User: What surface of the target does this minibinder cover? The target is a DUF2769 domain-containing protein from Chloroflexota.

Target sequence: MPRIEYTKDNLGDCRCPNCPVRETSACIANRVAQIGQTQATVMSVPGAPARMPAPQAVQMLFCSHAVGKSECTDLNTSLACNCPGCPVWTRNDLGSTYFCTRGAAA

Starting binder: SLRERLERELEKALIEAVELVEKGEGLTPKQSRRAIIYHLLFGEEASEEDKRRFEKIYKKYPFQIASYGIVAAAEASEIKEEIRKEEKKLQ

Co-folded model of the target and the binder:
């Protein structure tokens, strides 16, 4: 069973931000806004090293075991999951979907 | 210079991204990140036209841009450091 590592490359290719299941969640939107504020503060500090956000806070790449399923309860699972259109899903030959509500398969 | 080359490359990516948005088409993750990276690195001193380009993308896909902004900020910080190192070497 493939493990999806929490890396900048995987986050950068992740299609969760385009996924209808996640798109209408106010809970996700609020958490993303909080992370955006934190990242802007880090960017303003001279000489600060680049940093990945904490995996528990990132609200994407839910197929990674480091991220885990979302704590948000307003994900719309009646909509089609976008995982089959995701490069991370495809190149790792994943077989499951809706990781945002199920978590990474054990 | 590295700065000048990256600015041109990312501005081209921004222009191409806004053209897709104006056609009603979506952006790939890479297209989203590159537009955001341009905004983060060069947006403050960008032309008013480029500022409007990014604003159009953000207005169409605010949640997508905010989401990829998380990753793009880390990428932009690495690029900023690489530019700084090259500029220091050229002194």
């Amino acid at each position: 069973m493939p493990r999806i590592e929490y890396t900048k490359d995987n986050l950068g290719d992740c299609r969760c931000p385009n996924c209808p299941v996640r798109e209408t969640s106010a809970c996700i939107a609020n958490r993303v806004a909080q992370i955006g504020q934190t990242q802007a503060t880090v960017m303003s500090v001279p000489g600060a090293p680049a940093r990945m956000p904490a995996p528990q806070a990132v609200q994407m790449l839910f197929c990674s075991h480091a991220v885990g399923k979302s704590e948000c309860t307003d994900l719309n699972t009646s909509l089609a999951c976008n995982c089959p259109g995701c490069p991370v899903w495809t190149r790792n030959d994943l077989g499951s979907t809706y990781f945002c509500t199920r978590g990474a398969a054990a | 210079s590295l700065r000048e080359r990256l600015e041109r490359e990312l501005e081209k990516a921004l222009i191409e991204a806004v053209e897709l948005v104006e056609k009603g088409e979506g952006l790939t993750p890479k297209q989203s990140r590159r537009a955001i990276i341009y905004h983060l690195l060069f947006g403050e001193e960008a032309s008013e036209e480029d500022k409007r380009r990014f604003e159009k993308i953000y207005k169409k896909y605010p949640f997508q841009i905010a989401s990829y902004g998380i990753v793009a900020a880390a990428e932009a910080s690495e690029i900023k450091e690489e530019i700084r190192k090259e500029e220091k070497k050229l002194q």

Model: It covers a largely polar stretch of the target from K8 to E23 and a more hydrophobic area that includes I28, V32, I35 and M43. Helix 4 of the 91-residue binder supplies most contacts, with help from helix 2. All structures and changes in binding here are computed by a model that assesses predicted interfaces, rather than measured.

User: What happens in the first round, with Y68→P, A74→M and E78→M?

Model: The design ranks worse. In the starting binder, Y68 hydrogen-bonds to target C14 and N18, E78 forms a salt bridge with target K8, and A74 makes little contact. The variant cannot be placed reliably. Proline may disrupt helix 4, but the three effects are inseparable.

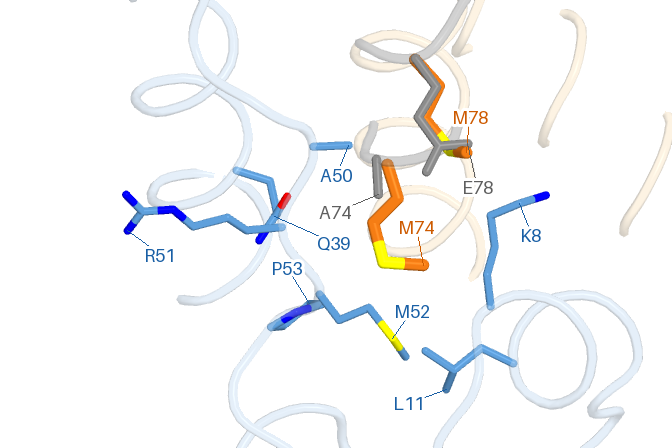
Binder mutations A74→M and E78→M near target K8, A50 and M52, with old side chains gray, new ones orange and target residues blue. Here and below, any dashes link polar atoms that lie close in one sampled model; a bond that most other predictions lack is treated as absent in the text.

User: What about R33→V in helix 2?

Model: Computed binding goes down. Binder R33 rests against target G12 and hydrogen-bonds to its backbone. Valine's short side chain cannot make that bond, which may be why no dependable complex emerges.

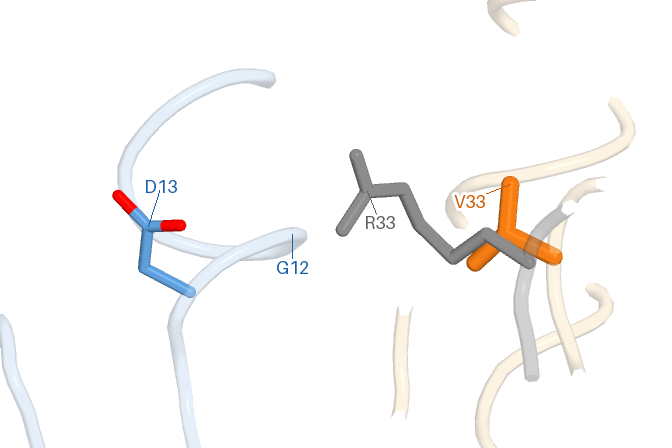
R33→V beside target G12 and D13.

User: And P29→L, in the same helix?

Model: The predicted effect is negative. Binder P29 sits against target D13 and R15. A compact ring may fit there more easily than leucine, though the variant's position is too uncertain to tell.

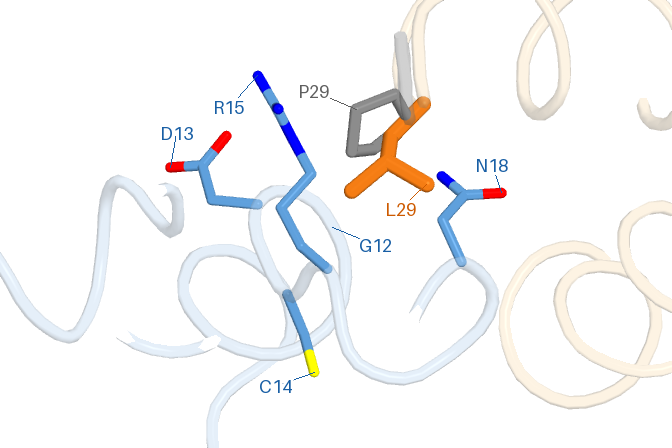
P29→L near target D13 and R15.

User: How do Q64→M, S67→A and A76→I fare together?

Model: They rank worse, with no reliable placement. Binder Q64 and S67 hydrogen-bond to target N18 and R22, respectively, while A76 only grazes target M43. Removing both polar groups is a plausible cost, but no mutation is isolated.

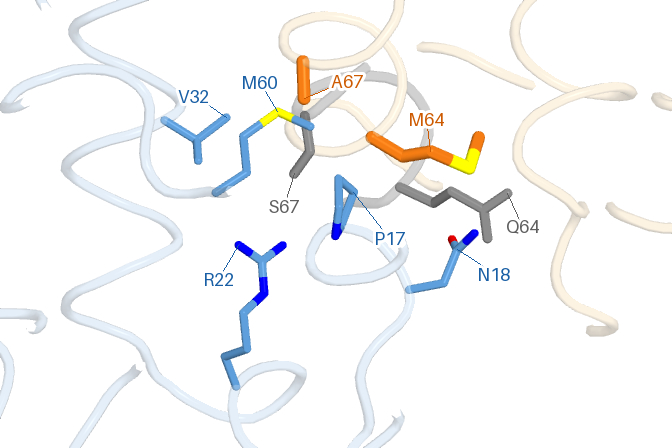
S67→A and Q64→M with target P17, N18 and R22.

User: Does the loop mutation L27→F change anything?

Model: The ranking is about level, so the starting design remains the running best. Either side chain just brushes target N18. Elsewhere, new packing against target V32 and M52 may offset hydrogen bonds lost by binder R33, Q64 and Y68.

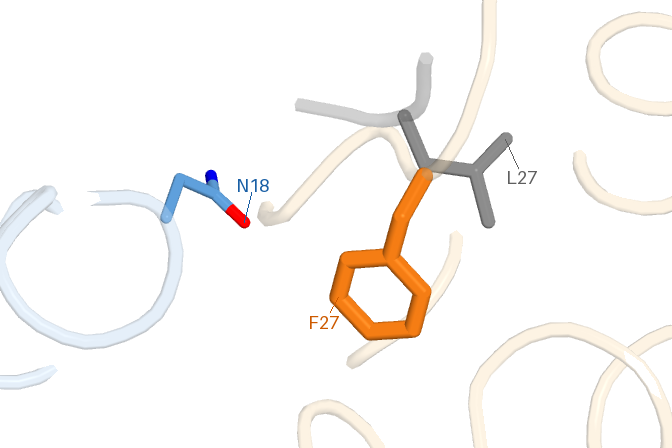
L27→F next to target N18.

User: What does Y68→F do?

Model: It is predicted to bind worse. Binder Y68 lies against target P17 and M60 and hydrogen-bonds to target N18 and the C14 backbone. Phenylalanine lacks only the hydroxyl, suggesting that this group matters, although the variant gives no trustworthy geometry.

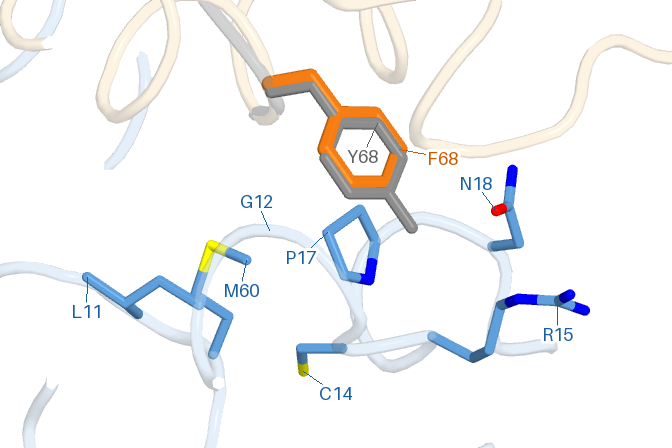
Y68→F among target C14, P17, N18 and M60.

User: And V71→Y?

Model: That ranks worse. Binder V71 nestles against hydrophobic target L11 and M60. Tyrosine may be too bulky for the space, but its contacts cannot be assigned with confidence.

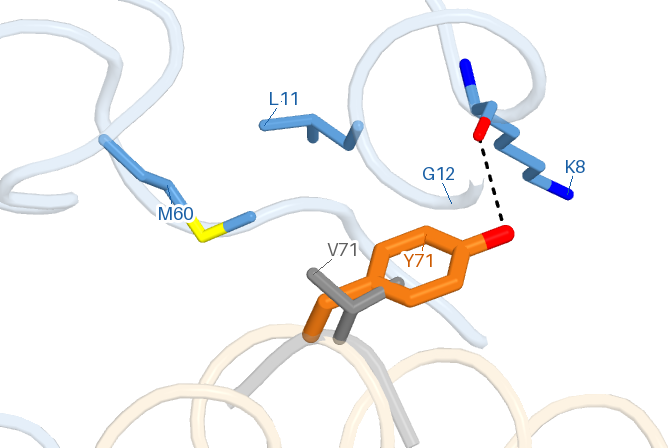
V71→Y near target L11, G12 and M60.

User: How does F63→V turn out?

Model: Computed binding goes up, making this the running best. On helix 4, binder F63 touches target R22, E23, I28, A29 and V32, of which valine keeps only A29. However, binder I70 gains target V58, and binder V71 gains target G12. Removing the ring perhaps lets the helix settle differently.

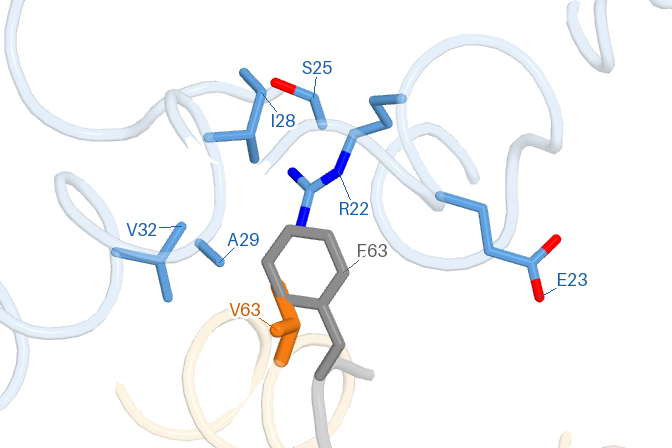
F63→V facing target R22, E23, I28, A29 and V32.

User: With V63 carried forward, what about L27→S, P29→K and Q64→H?

Model: The design ranks far worse and has no dependable placement. In the running best, Q64 and the L27 backbone hydrogen-bond to target N18, while P29 meets target R15. A lysine near that arginine could be repelled, but any of the mutations may contribute.

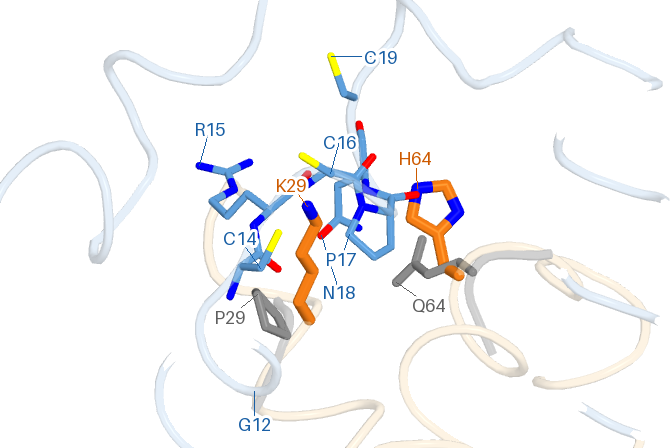
P29→K and Q64→H laid onto the earlier design's pose, near target R15 and N18.

User: What follows from V71→K?

Model: The predicted effect is strongly negative. Binder V71 contacts target L11 and G12, whereas the lysine variant's arrangement is uncertain. Together with the tyrosine result, this suggests a snug site unsuited to large or charged side chains.

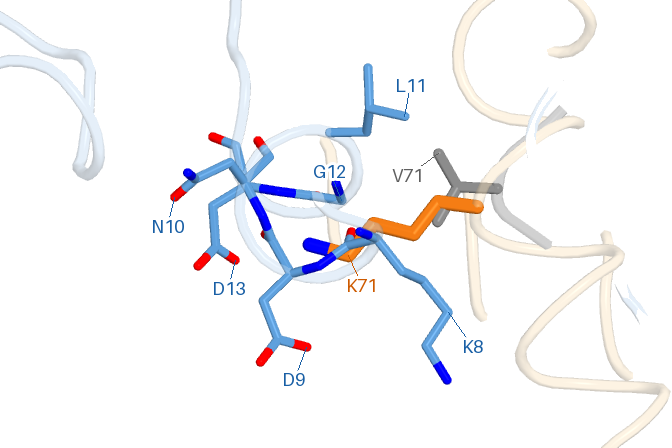
V71→K overlaid on the earlier design's pose, beside target K8, L11 and G12.

User: And V63→E?

Model: Computed binding goes down sharply. Glutamate touches target A29 as valine does, and binder L40 even gains target M43, so the contacts don't explain it. A negative charge may be costly near target E23 and the hydrophobic I28 and V32.

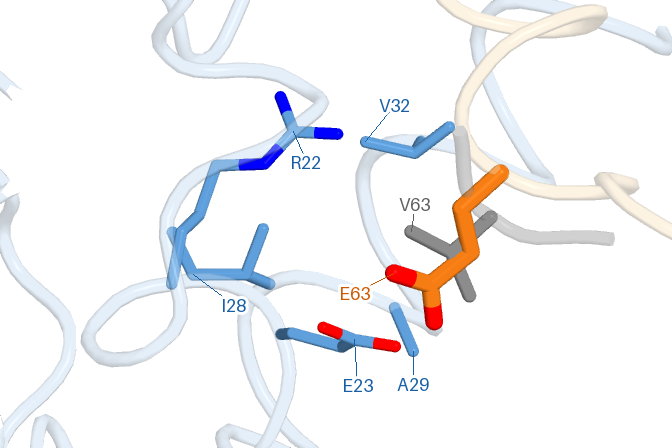
V63→E with target E23, I28, A29 and V32.

User: How does a round of R33→I, V63→I and A73→L go?

Model: It ranks worse. Binder I33 hardly reaches target G12, and arginine's hydrogen bond is gone. Binder I63 keeps target A29, while position 73 trades target M43 for Q39. The lost bond is a reasonable suspect, and isoleucine at 63 cannot be judged separately.

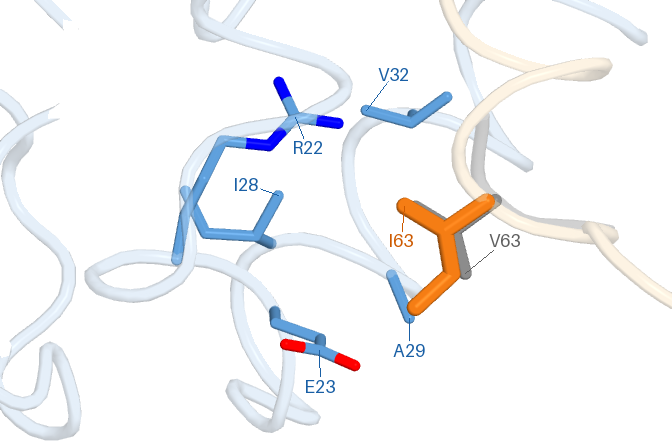
V63→I near target I28, A29 and V32.

User: What about Y68→I?

Model: It is predicted to bind far worse. Isoleucine still touches target P17 but loses target M60 and the hydrogen bonds to C14 and N18. Binder V71 also loses target G12. Hydrophobic contact alone seems a poor substitute for tyrosine's reach and hydroxyl.

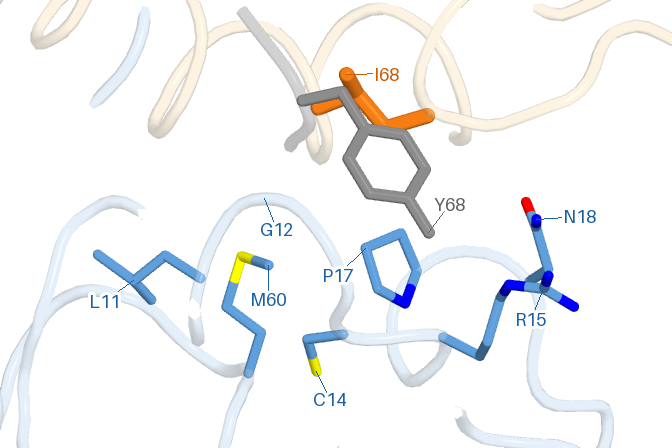
Y68→I beside target C14, P17, N18 and M60.

User: And R33→Y?

Model: This ranks far worse. Arginine's hydrogen bond to target G12 disappears, and tyrosine finds no lasting contact. Binder I70 and V71 also lose target V58 and G12, respectively. A flexible arginine can probably reach the backbone where a rigid ring cannot.

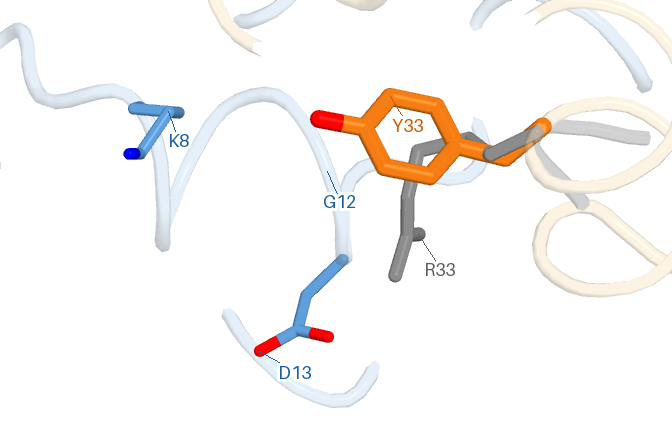
R33→Y near target K8, G12 and D13.

User: What does V63→L do?

Model: The predicted effect is positive, and L63 joins the running best. Where valine meets only target A29, leucine also reaches R22, E23, I28 and V32. Binder P29 and Q64 gain packing on target D13 and N18, although the contacts gained with F63→V are lost. Leucine covers the same patch as phenylalanine, so its advantage may lie in shape.

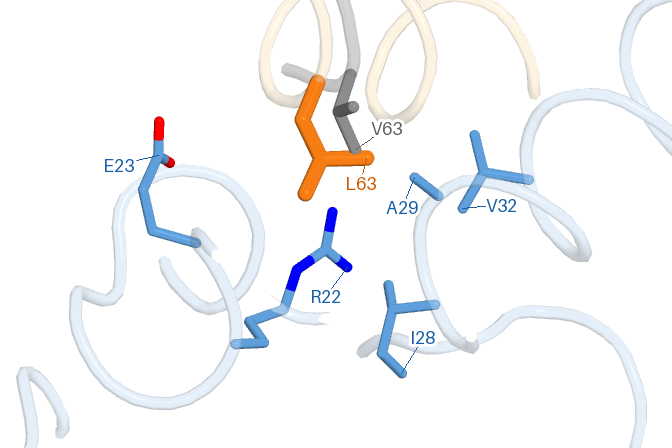
V63→L facing target R22, E23, I28, A29 and V32.

User: How about I70→L, A74→L and S77→M?

Model: The combination ranks better, and all three are carried forward. Binder L74 lies against target K8, A50, R51 and M52, a patch alanine scarcely reaches. Binder M77 gives up serine's hydrogen bond to the target A50 backbone and its P49 contact, but keeps touching A50 and adds M43. Binder L70 retains target I35, loses P53 and bonds through its backbone to Q39. Fuller hydrophobic packing plausibly helps, though the credit belongs to the set.

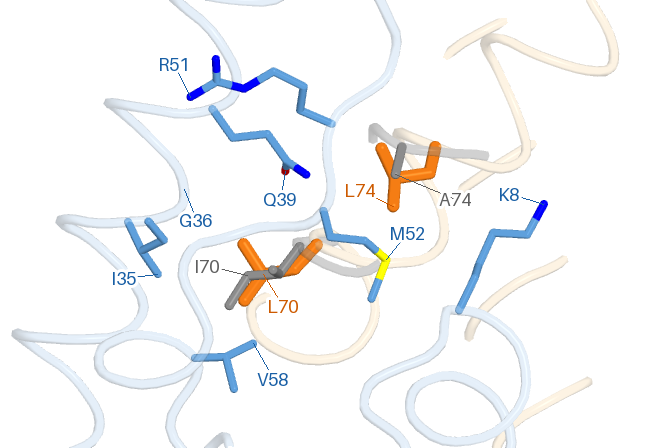
I70→L and A74→L among target K8, I35, Q39, R51 and M52.

User: What if L70→I reverses one of those?

Model: Computed binding is essentially unchanged, so L70 stays. Isoleucine keeps the target I35 and Q39 contacts and adds P53 and V58, while binder A73 shifts from target M43 to Q39. This suggests that the previous gain comes mainly from position 74, 77 or both.

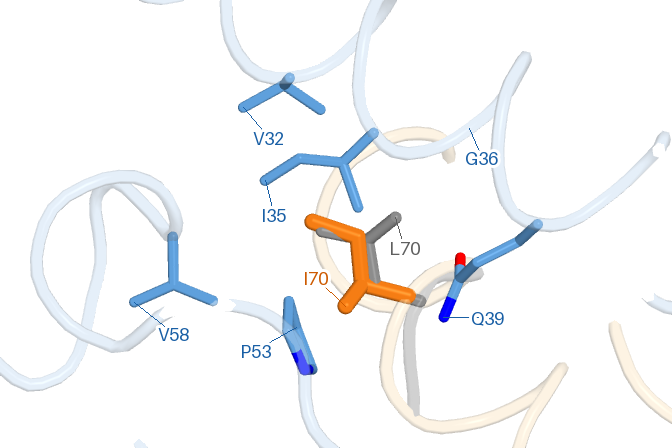
L70→I with target I35, Q39, P53 and V58.

User: What comes of R33→S, Q64→F and L74→I?

Model: The variant is predicted to bind worse. Binder S33 loses arginine's hold on target G12, and F64 touches target P17 and N18 as glutamine does. Binder I74 keeps target K8 and M52 but exchanges A50 and R51 for P53. Other contacts shift both ways. A cost at 33 would match earlier rounds, but is not isolated here.

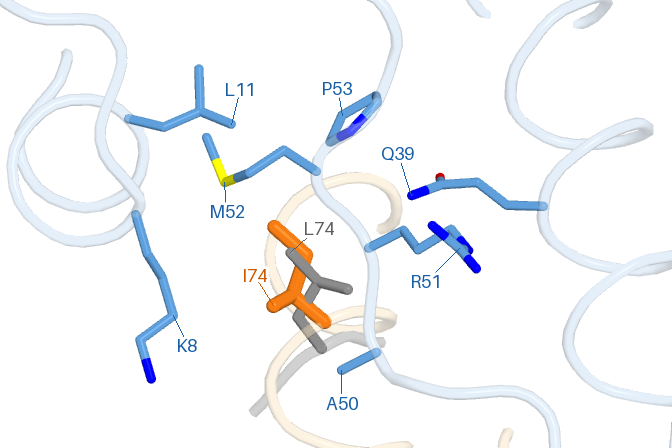
L74→I near target K8, A50, R51, M52 and P53.

User: And V71→I?

Model: The predicted effect is roughly neutral, and V71 stays. Isoleucine keeps target L11 and swaps G12 for P53, so the site appears to tolerate a slightly larger branched hydrophobic residue.

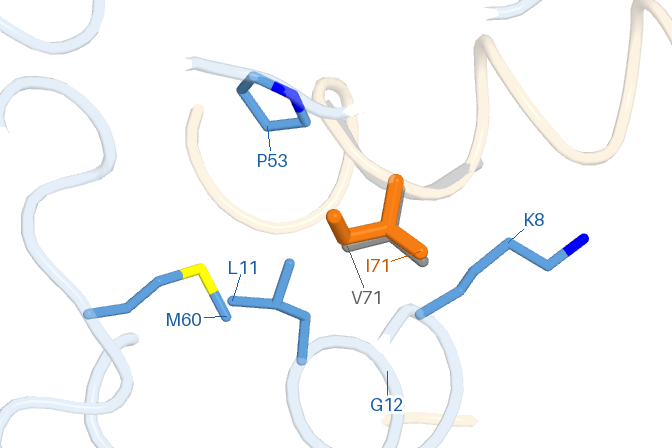
V71→I beside target L11, G12 and P53.

User: Which design is best overall?

Model: The one carrying F63→L, I70→L, A74→L and S77→M. It ranks far better than the start, and its interface is predicted with confidence.

Its sequence: SLRERLERELEKALIEAVELVEKGEGLTPKQSRRAIIYHLLFGEEASEEDKRRFEKIYKKYPLQIASYGLVAALEAMEIKEEIRKEEKKLQ

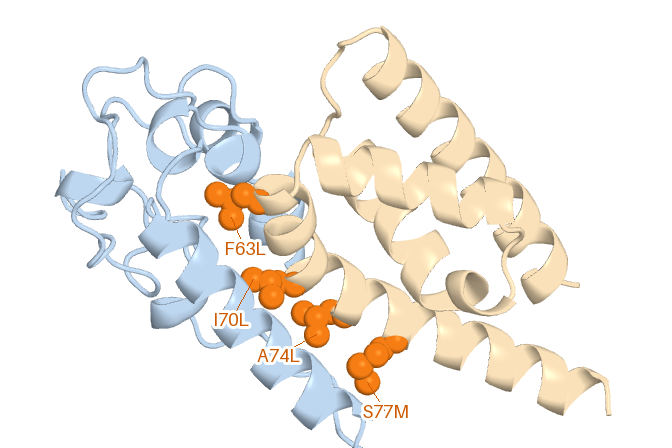
The whole final complex, with the target pale blue, the binder pale orange and side chains that differ from the start as orange spheres.

User: What does this target want from a binder?

Model: The predictions favor hydrogen bonds to the target backbone, from binder R33 to target G12 and from binder Y68 to target C14. They also favor keeping compact P29 against target D13 and R15. Binder Q64, S67 and E78 remain beside target N18, R22 and K8, respectively, though evidence for them comes only from combined mutations.

Along helix 4, the predictions favor aliphatic side chains of fitting size: leucine at 63, leucine or isoleucine at 70, and valine or isoleucine at 71. Binder L74 and M77, judged together, extend that packing over target M43 and A50 to M52. The predictions argue against replacing R33 or Y68, even with another aromatic at 68, and against glutamate at 63 or lysine or tyrosine at 71.